User: The target is gamma-aminobutyric acid receptor-associated protein-like 2.

Target sequence: KTWLFRQAFEHRCVESAKIRAKYPDRVPVIVEKVSGSQIVDIDKRKYLVPSDITVAQFMWIIRKRIQLPSEKAIFLFVDKTVPQSSLTMGQLYEKEKDEDGFLYVAYSGENTFGF

Starting nanobody: QVQLVESGGGLVQPGGSLRLSCAASGFAASGIPVLIMGWFRQAPGQGLEAVAAIDLFRGETYYADSVKGRFTISRDNSKNTLYLQMNSLRAEDTAVYYCAALAESDGDFIYISYYWGQGTLVTVSS

Here is the predicted structure of the unmutated complex.
């Protein structure tokens, strides 16, 4: 567990640092479904997005990626908190990035994290 | 192979109207489908300002406060053409207007990238 976690962590650190160096105007994001949510799974989890797009625009991208019907709700969470939709992804990244250099965004069909 | 081509710019008097068009081609065929389209503008000596955007899935729109109520972004049923209807034009709307697309491509990441047209000049002057 500890050895395997350190190897995976180190790999993610290297990956995020390399991609940030290559694309300084973009931020790396990992998107995951909230455990237990009934919403459809996303098929690709790693995203590289321009820093200047808003959280609201990123929600549009995720909705399209999972082809969510217009009547179905989606909620985004960072560290179990709903981020302001007007923040840019760059602002959110700097505030909430993980130690491994990725921003982790969870999505759910329910407006409660894990409950 | 991918291309955005603007048209419709020109000289117009204050209070007048213009309709900008942007034809997009090659994106889906190149495996980089467009997610959001929009218009940016750059006045002389200024940075780029986002003017309006529309997502291509739900048709939701965004407008800068400076243009709300005067400009309308839309897509034709022909699907590959974006429009900006500009009404009640003012001198401060003078700028080069750029069509932009935010498109995705697959790799080790899903890459979300801007693509740009070459711009069309709008001059609002007596």
């Amino acid at each position: 567990k500890t050895w395997l976690f350190r190897q995976a962590f180190e790999h993610r650190c290297v990956e995020s640092a390399k991609i940030r160096a290559k694309y300084p105007d973009r931020v790396p994001v990992i998107v995951e479904k909230v455990s237990g949510s009934q919403i459809v799974d996303i098929d690709k989890r790693k995203y590289l997005v321009p820093s200047d797009i808003t959280v609201a625009q990123f929600m549009w991208i995720i909705r399209k990626r999972i082809q969510l019907p217009s009547e179905k709700a989606i909620f985004l969470f960072v560290d179990k908190t709903v981020p302001q939709s007007s923040l840019t992804m760059g602002q959110l990244y700097e505030k909430e990035k993980d130690e491994d250099g990725f921003l982790y965004v969870a999505y759910s069909g329910e407006n409660t994290f894990g409950f | 192979q991918v291309q955005l081509v603007e048209s419709g710019g020109g000289l117009v008097q204050p209070g007048g109207s213009l309709r900008l068009s942007c034809a997009a081609s090659g994106f889906a065929a190149s495996g980089i489908p467009v997610l959001i389209m929009g218009w940016f503008r750059q006045a002389p000596g200024q940075g780029l300002e986002a003017v309006a955007a529309i997502d291509l899935f739900r048709g939701e729109t965004y407008y800068a406060d400076s243009v709300k109520g005067r400009f309308t972004i839309s897509r034709d049923n022909s699907k590959n053409t974006l429009y900006l209807q500009m009404n009640s034009l003012r001198a401060e709307d003078t700028a080069v207007y750029y069509c932009a697309a935010l498109a995705e491509s697959d790799g080790d990441f899903i890459y979300i990238s801007y693509y740009w047209g070459q711009g069309t000049l709008v001059t609002v002057s007596s």

Advisor: Everything said here about structures and binding comes from computational prediction, not measurement.

User: Numbering each chain sequentially, the first candidate is I112G. The binder's I112 rests against target V49, P50 and I61, and its backbone hydrogen-bonds to R26 and L48. Does the variant lose or gain affinity?

Advisor: It is predicted to lose a great deal, so the starting nanobody remains the working design. No reliable binding arrangement emerges. Glycine can still form backbone hydrogen bonds, so the likely cost is lost hydrophobic contact and a floppier CDR3 loop.

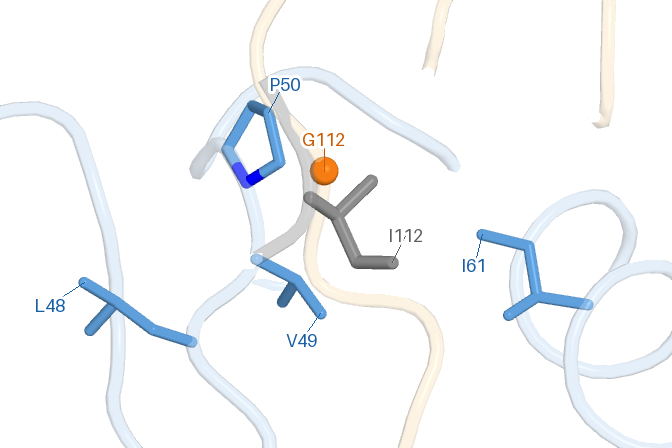
I112G is overlaid on the earlier pose, with the old side chain gray, the new residue orange, and target L48, V49, P50 and I61 blue. Each close-up shows one of several predicted models, with close polar atoms joined by dashes; the text goes by what most predictions agree on, which may be fewer bonds.

User: Binder S113 hydrogen-bonds to target R26. If S113Y were the only difference, would binding remain the same?

Advisor: No, it would be expected to decrease. Tyrosine only grazes R26, and binder R58 loses its hydrogen bond to the backbone of target S70. The long ring probably cannot place its hydroxyl where serine does.

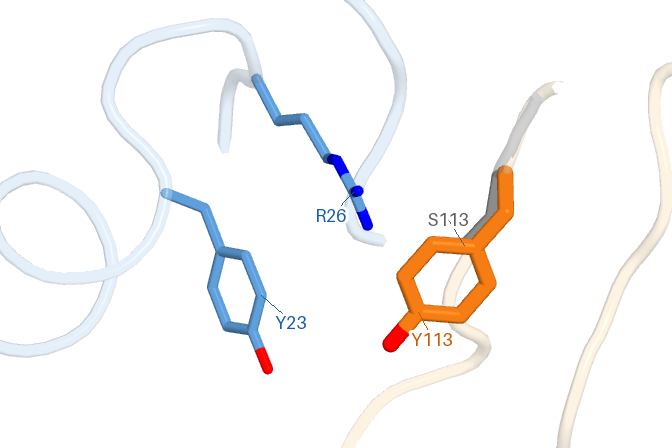
S113Y is shown with target Y23 and R26.

User: Binder Y114 lies against target P50 and D52, hydrogen-bonding to the latter. Should Y114G go into affinity maturation?

Advisor: No; it seems to undermine predicted binding severely. The complex has no dependable pose, plausibly because glycine offers neither a ring to cover the proline nor a hydroxyl for the aspartate.

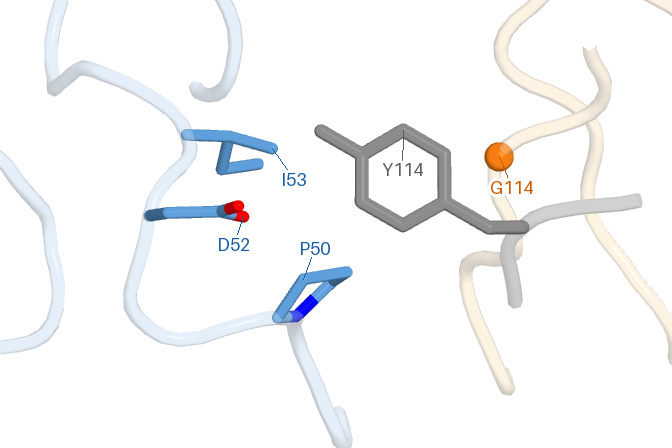
Y114G is shown with target P50, D52 and I53.

User: In the binder's CDR2, F57 touches target R63, K64, Q67 and L68. Does F57L lose or gain affinity?

Advisor: It loses predicted affinity. Leucine reaches only K64, and binder R58 loses its bond to target S70. The broad ring apparently spans this patch better.

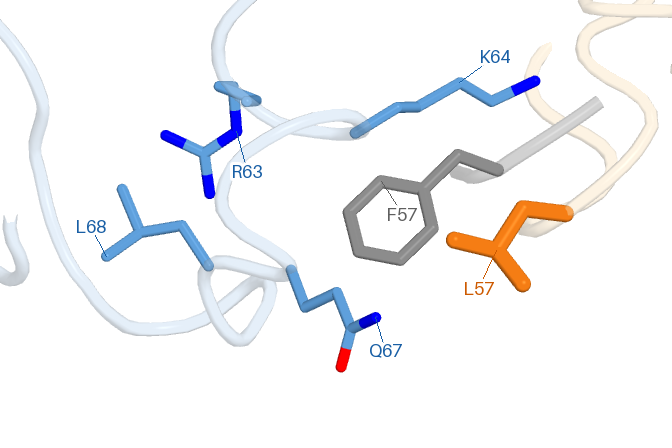
F57L is shown with target R63, K64, Q67 and L68.

User: If S113L alone replaced the serine that bonds to target R26, would binding stay the same?

Advisor: No, modelled binding would fall sharply, with no trustworthy pose. Leucine's side chain cannot hydrogen-bond, which may be part of the cost. Size alone is no explanation, since the larger tyrosine does less harm.

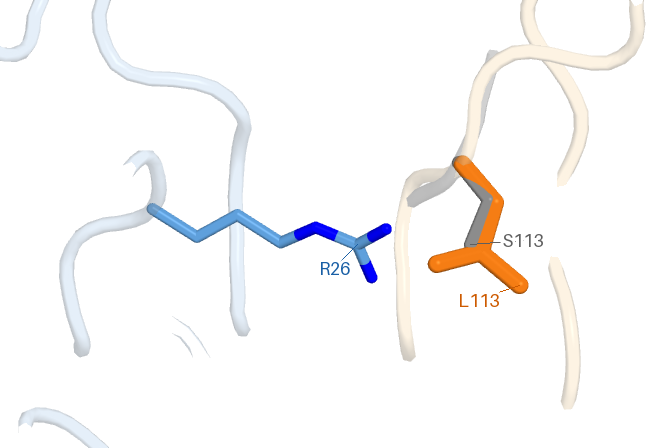
S113L is shown with target R26.

User: Binder D108 only brushes target K46. Does D108G belong in the maturation round?

Advisor: No; it is predicted to damage binding badly, leaving no convincing pose. So faint a contact does not explain this. Perhaps the aspartate supports the loop's shape or attracts the lysine from a distance.

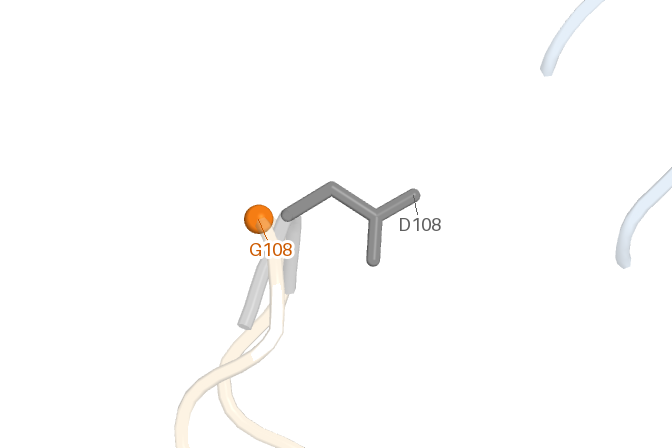
D108G is shown with no target residue close enough to draw.

User: Binder Y111 sits against target Y23 and L48. Does Y111H raise or lower affinity?

Advisor: It lowers predicted affinity. Histidine keeps both neighbors, and binder E104 and D108 gain salt bridges to target K64 and K46, while binder R58 loses its bond to target S70. These mixed changes give no clear explanation, though a smaller, more polar ring may suit this hydrophobic spot less well.

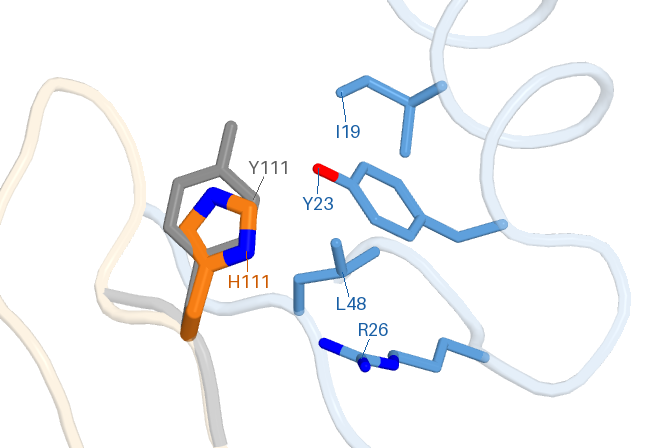
Y111H is shown with target I19, Y23, R26 and L48.

User: Y114T replaces the tyrosine that contacts target P50 and D52. With only that substitution, would binding hold steady?

Advisor: No, it would be expected to drop steeply, and no reliable pose is found. Threonine has a hydroxyl, but presumably lacks the reach and flat surface needed here.

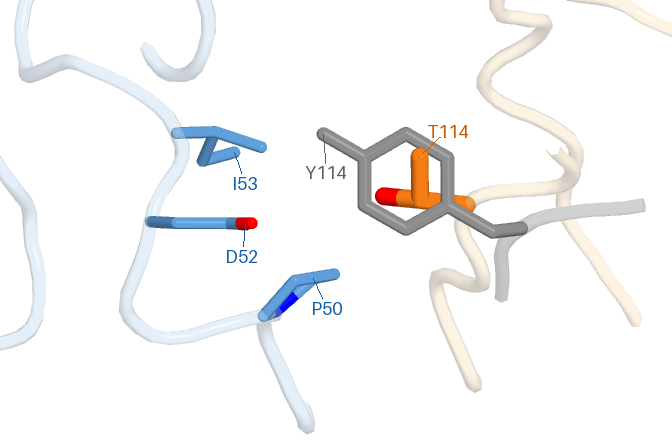
Y114T is shown with target P50, D52 and I53.

User: Binder I112 nestles among target V49, P50 and I61. Should I112R go forward?

Advisor: No; computed binding is far weaker, without a credible pose. A long, charged side chain probably fits this hydrophobic site poorly. Together with glycine, it suggests a need for compact nonpolar bulk.

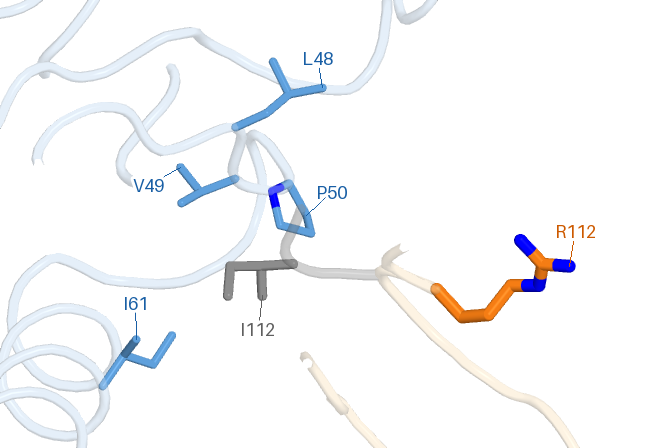
I112R is overlaid on the earlier pose beside target L48, V49, P50 and I61.

User: In the binder's CDR1, L35 leans on target I61 and K64. Does L35F lose or gain affinity?

Advisor: It loses heavily in the prediction. The binder cannot be placed with confidence, perhaps because the rigid ring crowds the target helix.

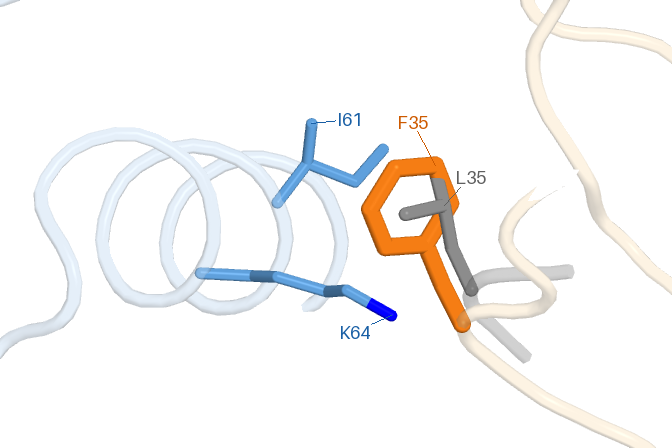
L35F is shown with target I61 and K64.

User: Binder I110 touches target K44, Y47 and R65, and pairs backbone to backbone with K46 and L48. Would I110V alone leave binding unchanged?

Advisor: No, predicted binding would increase, so I110V joins the working design. Valine gives up R65 but keeps the other contacts and the backbone pairing. The contacts do not explain the gain, although a smaller side chain that still favors a strand may fit more easily.

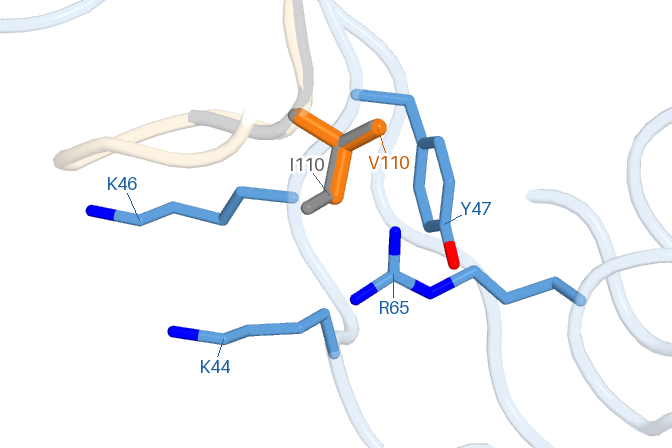
I110V is shown with target K44, K46, Y47 and R65.

User: In this working design, V34 just skims target K64. Should V34I go into affinity maturation?

Advisor: It is optional; predicted binding seems unaffected, and valine stays. Isoleucine makes no lasting target contact, so its extra carbon probably has little to act on.

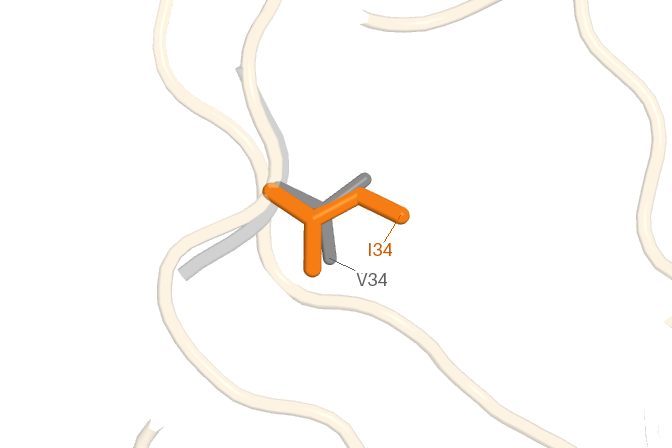
V34I is shown with no target residue close enough to draw.

User: Binder D55 rests against target W60. Does the D55Y candidate lose or gain affinity?

Advisor: Neither, by the prediction, so aspartate stays. Tyrosine touches target Q57 as well as W60, and binder R58 gains a hydrogen bond to the backbone of target L68. These additions may be too exposed to contribute much.

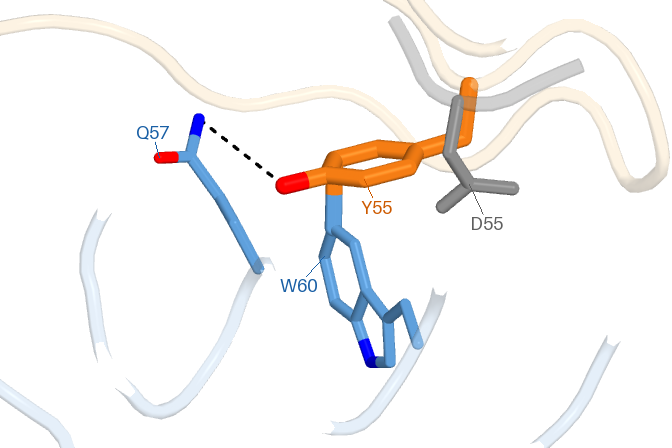
D55Y is shown with target Q57 and W60.

User: Binder Y114 still covers target P50 and bonds to D52. If Y114G were the only difference from the working design carrying I110V, would binding remain the same?

Advisor: No, modelled binding would again decrease greatly, with no dependable pose. The valine apparently cannot compensate for losing the tyrosine's contacts.

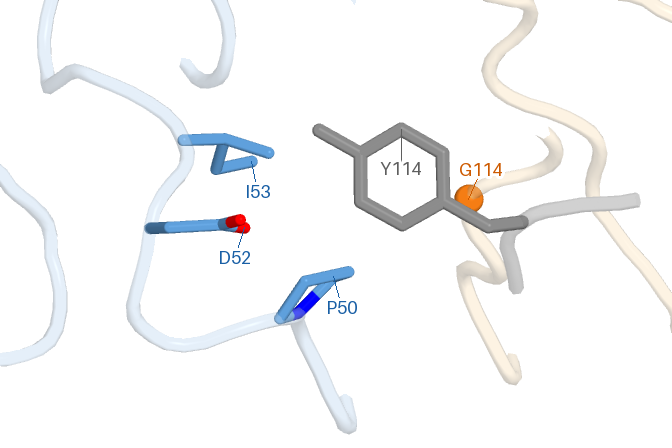
Y114G is shown in the I110V background with target P50, D52 and I53.

User: Binder L35 contacts target I61 and K64. Should L35D go into the maturation round?

Advisor: Yes; it seems to boost predicted binding greatly, and the working design becomes L35D+I110V. Aspartate keeps both contacts and adds a salt bridge to K64, while binder I36 now reaches target I61. Unlike leucine or phenylalanine, it offers a compact partner for the lysine's positive charge, which probably drives the gain.

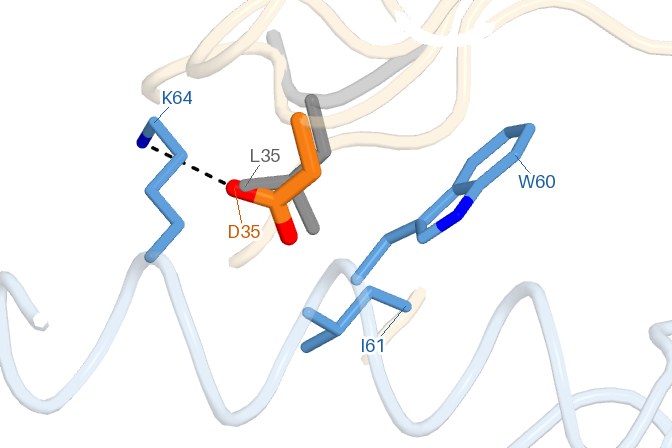
L35D is shown with target W60, I61 and K64.

User: Binder L56 has no persistent contact with the target. Does L56V lose or gain affinity?

Advisor: It gains predicted affinity and is carried forward. Valine meets target K64, possibly because its shorter shape lets CDR2 settle against the helix.

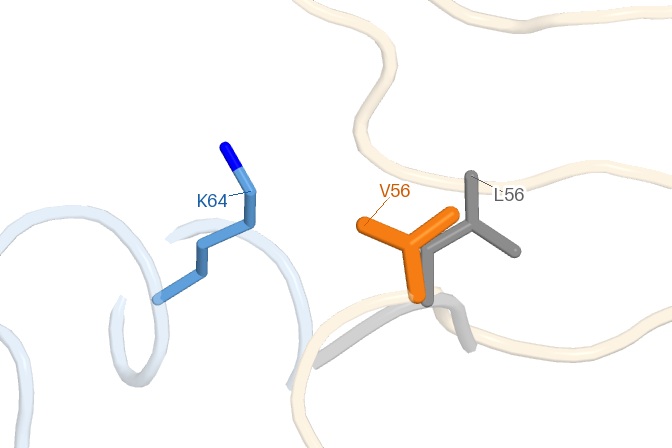
L56V is shown with target K64.

User: Binder D35 now touches target I61 and forms a salt bridge with K64. Would binding stay the same with D35L alone?

Advisor: No, it would be expected to decrease, so aspartate stays. Leucine touches both residues but cannot form the bridge, and binder V56 loses its contact with K64. Binder E104 picks up a bridge to that lysine, apparently without making up the difference.

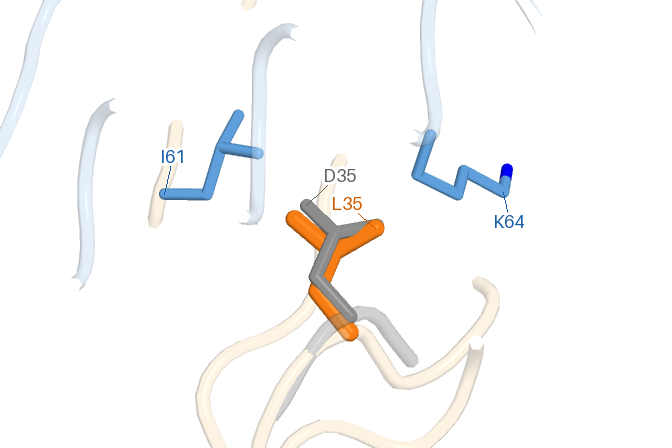
D35L is shown with target I61 and K64.

User: Binder L102 currently lies against target I53. Should L102S go forward?

Advisor: No; it seems to weaken computed binding drastically. Serine makes no stable contact, and the binder shifts. Its D35 and I36 gain contact with target K64, and its F40 with target Q57. Meanwhile, binder D35, I36 and D55 part from target I61, Q57 and W60, respectively. Leucine may be a hydrophobic brace that sets the binder's orientation.

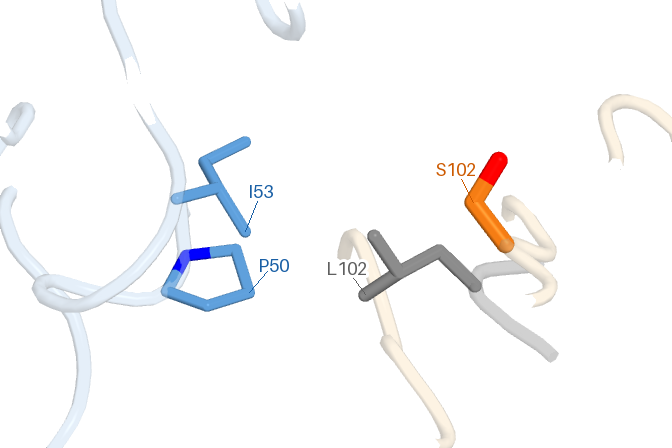
L102S is shown with target P50 and I53.

User: Which design comes out best, and what does this target want from a binder?

Advisor: The best is L35D+L56V+I110V, predicted to bind far better than the start, with a confidently modelled interface.

Final sequence: QVQLVESGGGLVQPGGSLRLSCAASGFAASGIPVDIMGWFRQAPGQGLEAVAAIDVFRGETYYADSVKGRFTISRDNSKNTLYLQMNSLRAEDTAVYYCAALAESDGDFVYISYYWGQGTLVTVSS

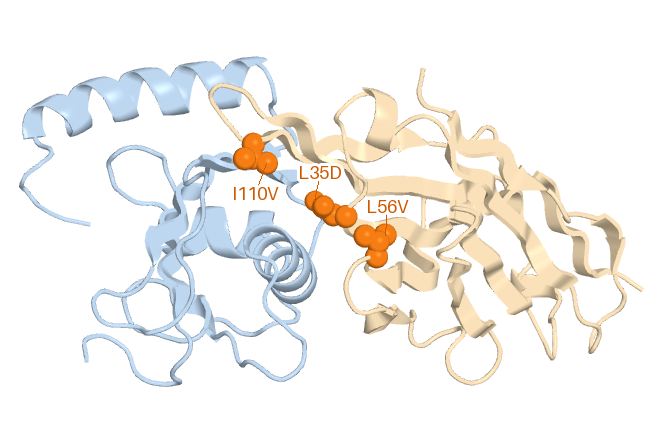
The final complex shows the target in pale blue and the binder in pale orange, with the L35D, L56V and I110V side chains as orange spheres.

The predictions favor a CDR3 that pairs its backbone with the target strand at K46 and L48. Along that binder loop, they prefer valine to isoleucine at 110, tyrosines at 111 and 114, hydrophobic isoleucine at 112, and a small hydrogen-bonding serine at 113. They also favor keeping the binder's L102 and D108. Binder F109 makes broad contact, and E104 and D106 form salt bridges with target R65, but no candidate tests those three.

Against the target helix bearing W60, I61 and K64, the predictions favor a small acidic residue at binder position 35, a compact valine at 56 and an aromatic ring at 57. Extra bulk at 34 or 55 brings no expected benefit.

They argue against glycine at binder positions 108, 112 or 114, arginine at 112, phenylalanine at 35, bulkier residues at 113, and smaller polar replacements at 102, 111 or 114.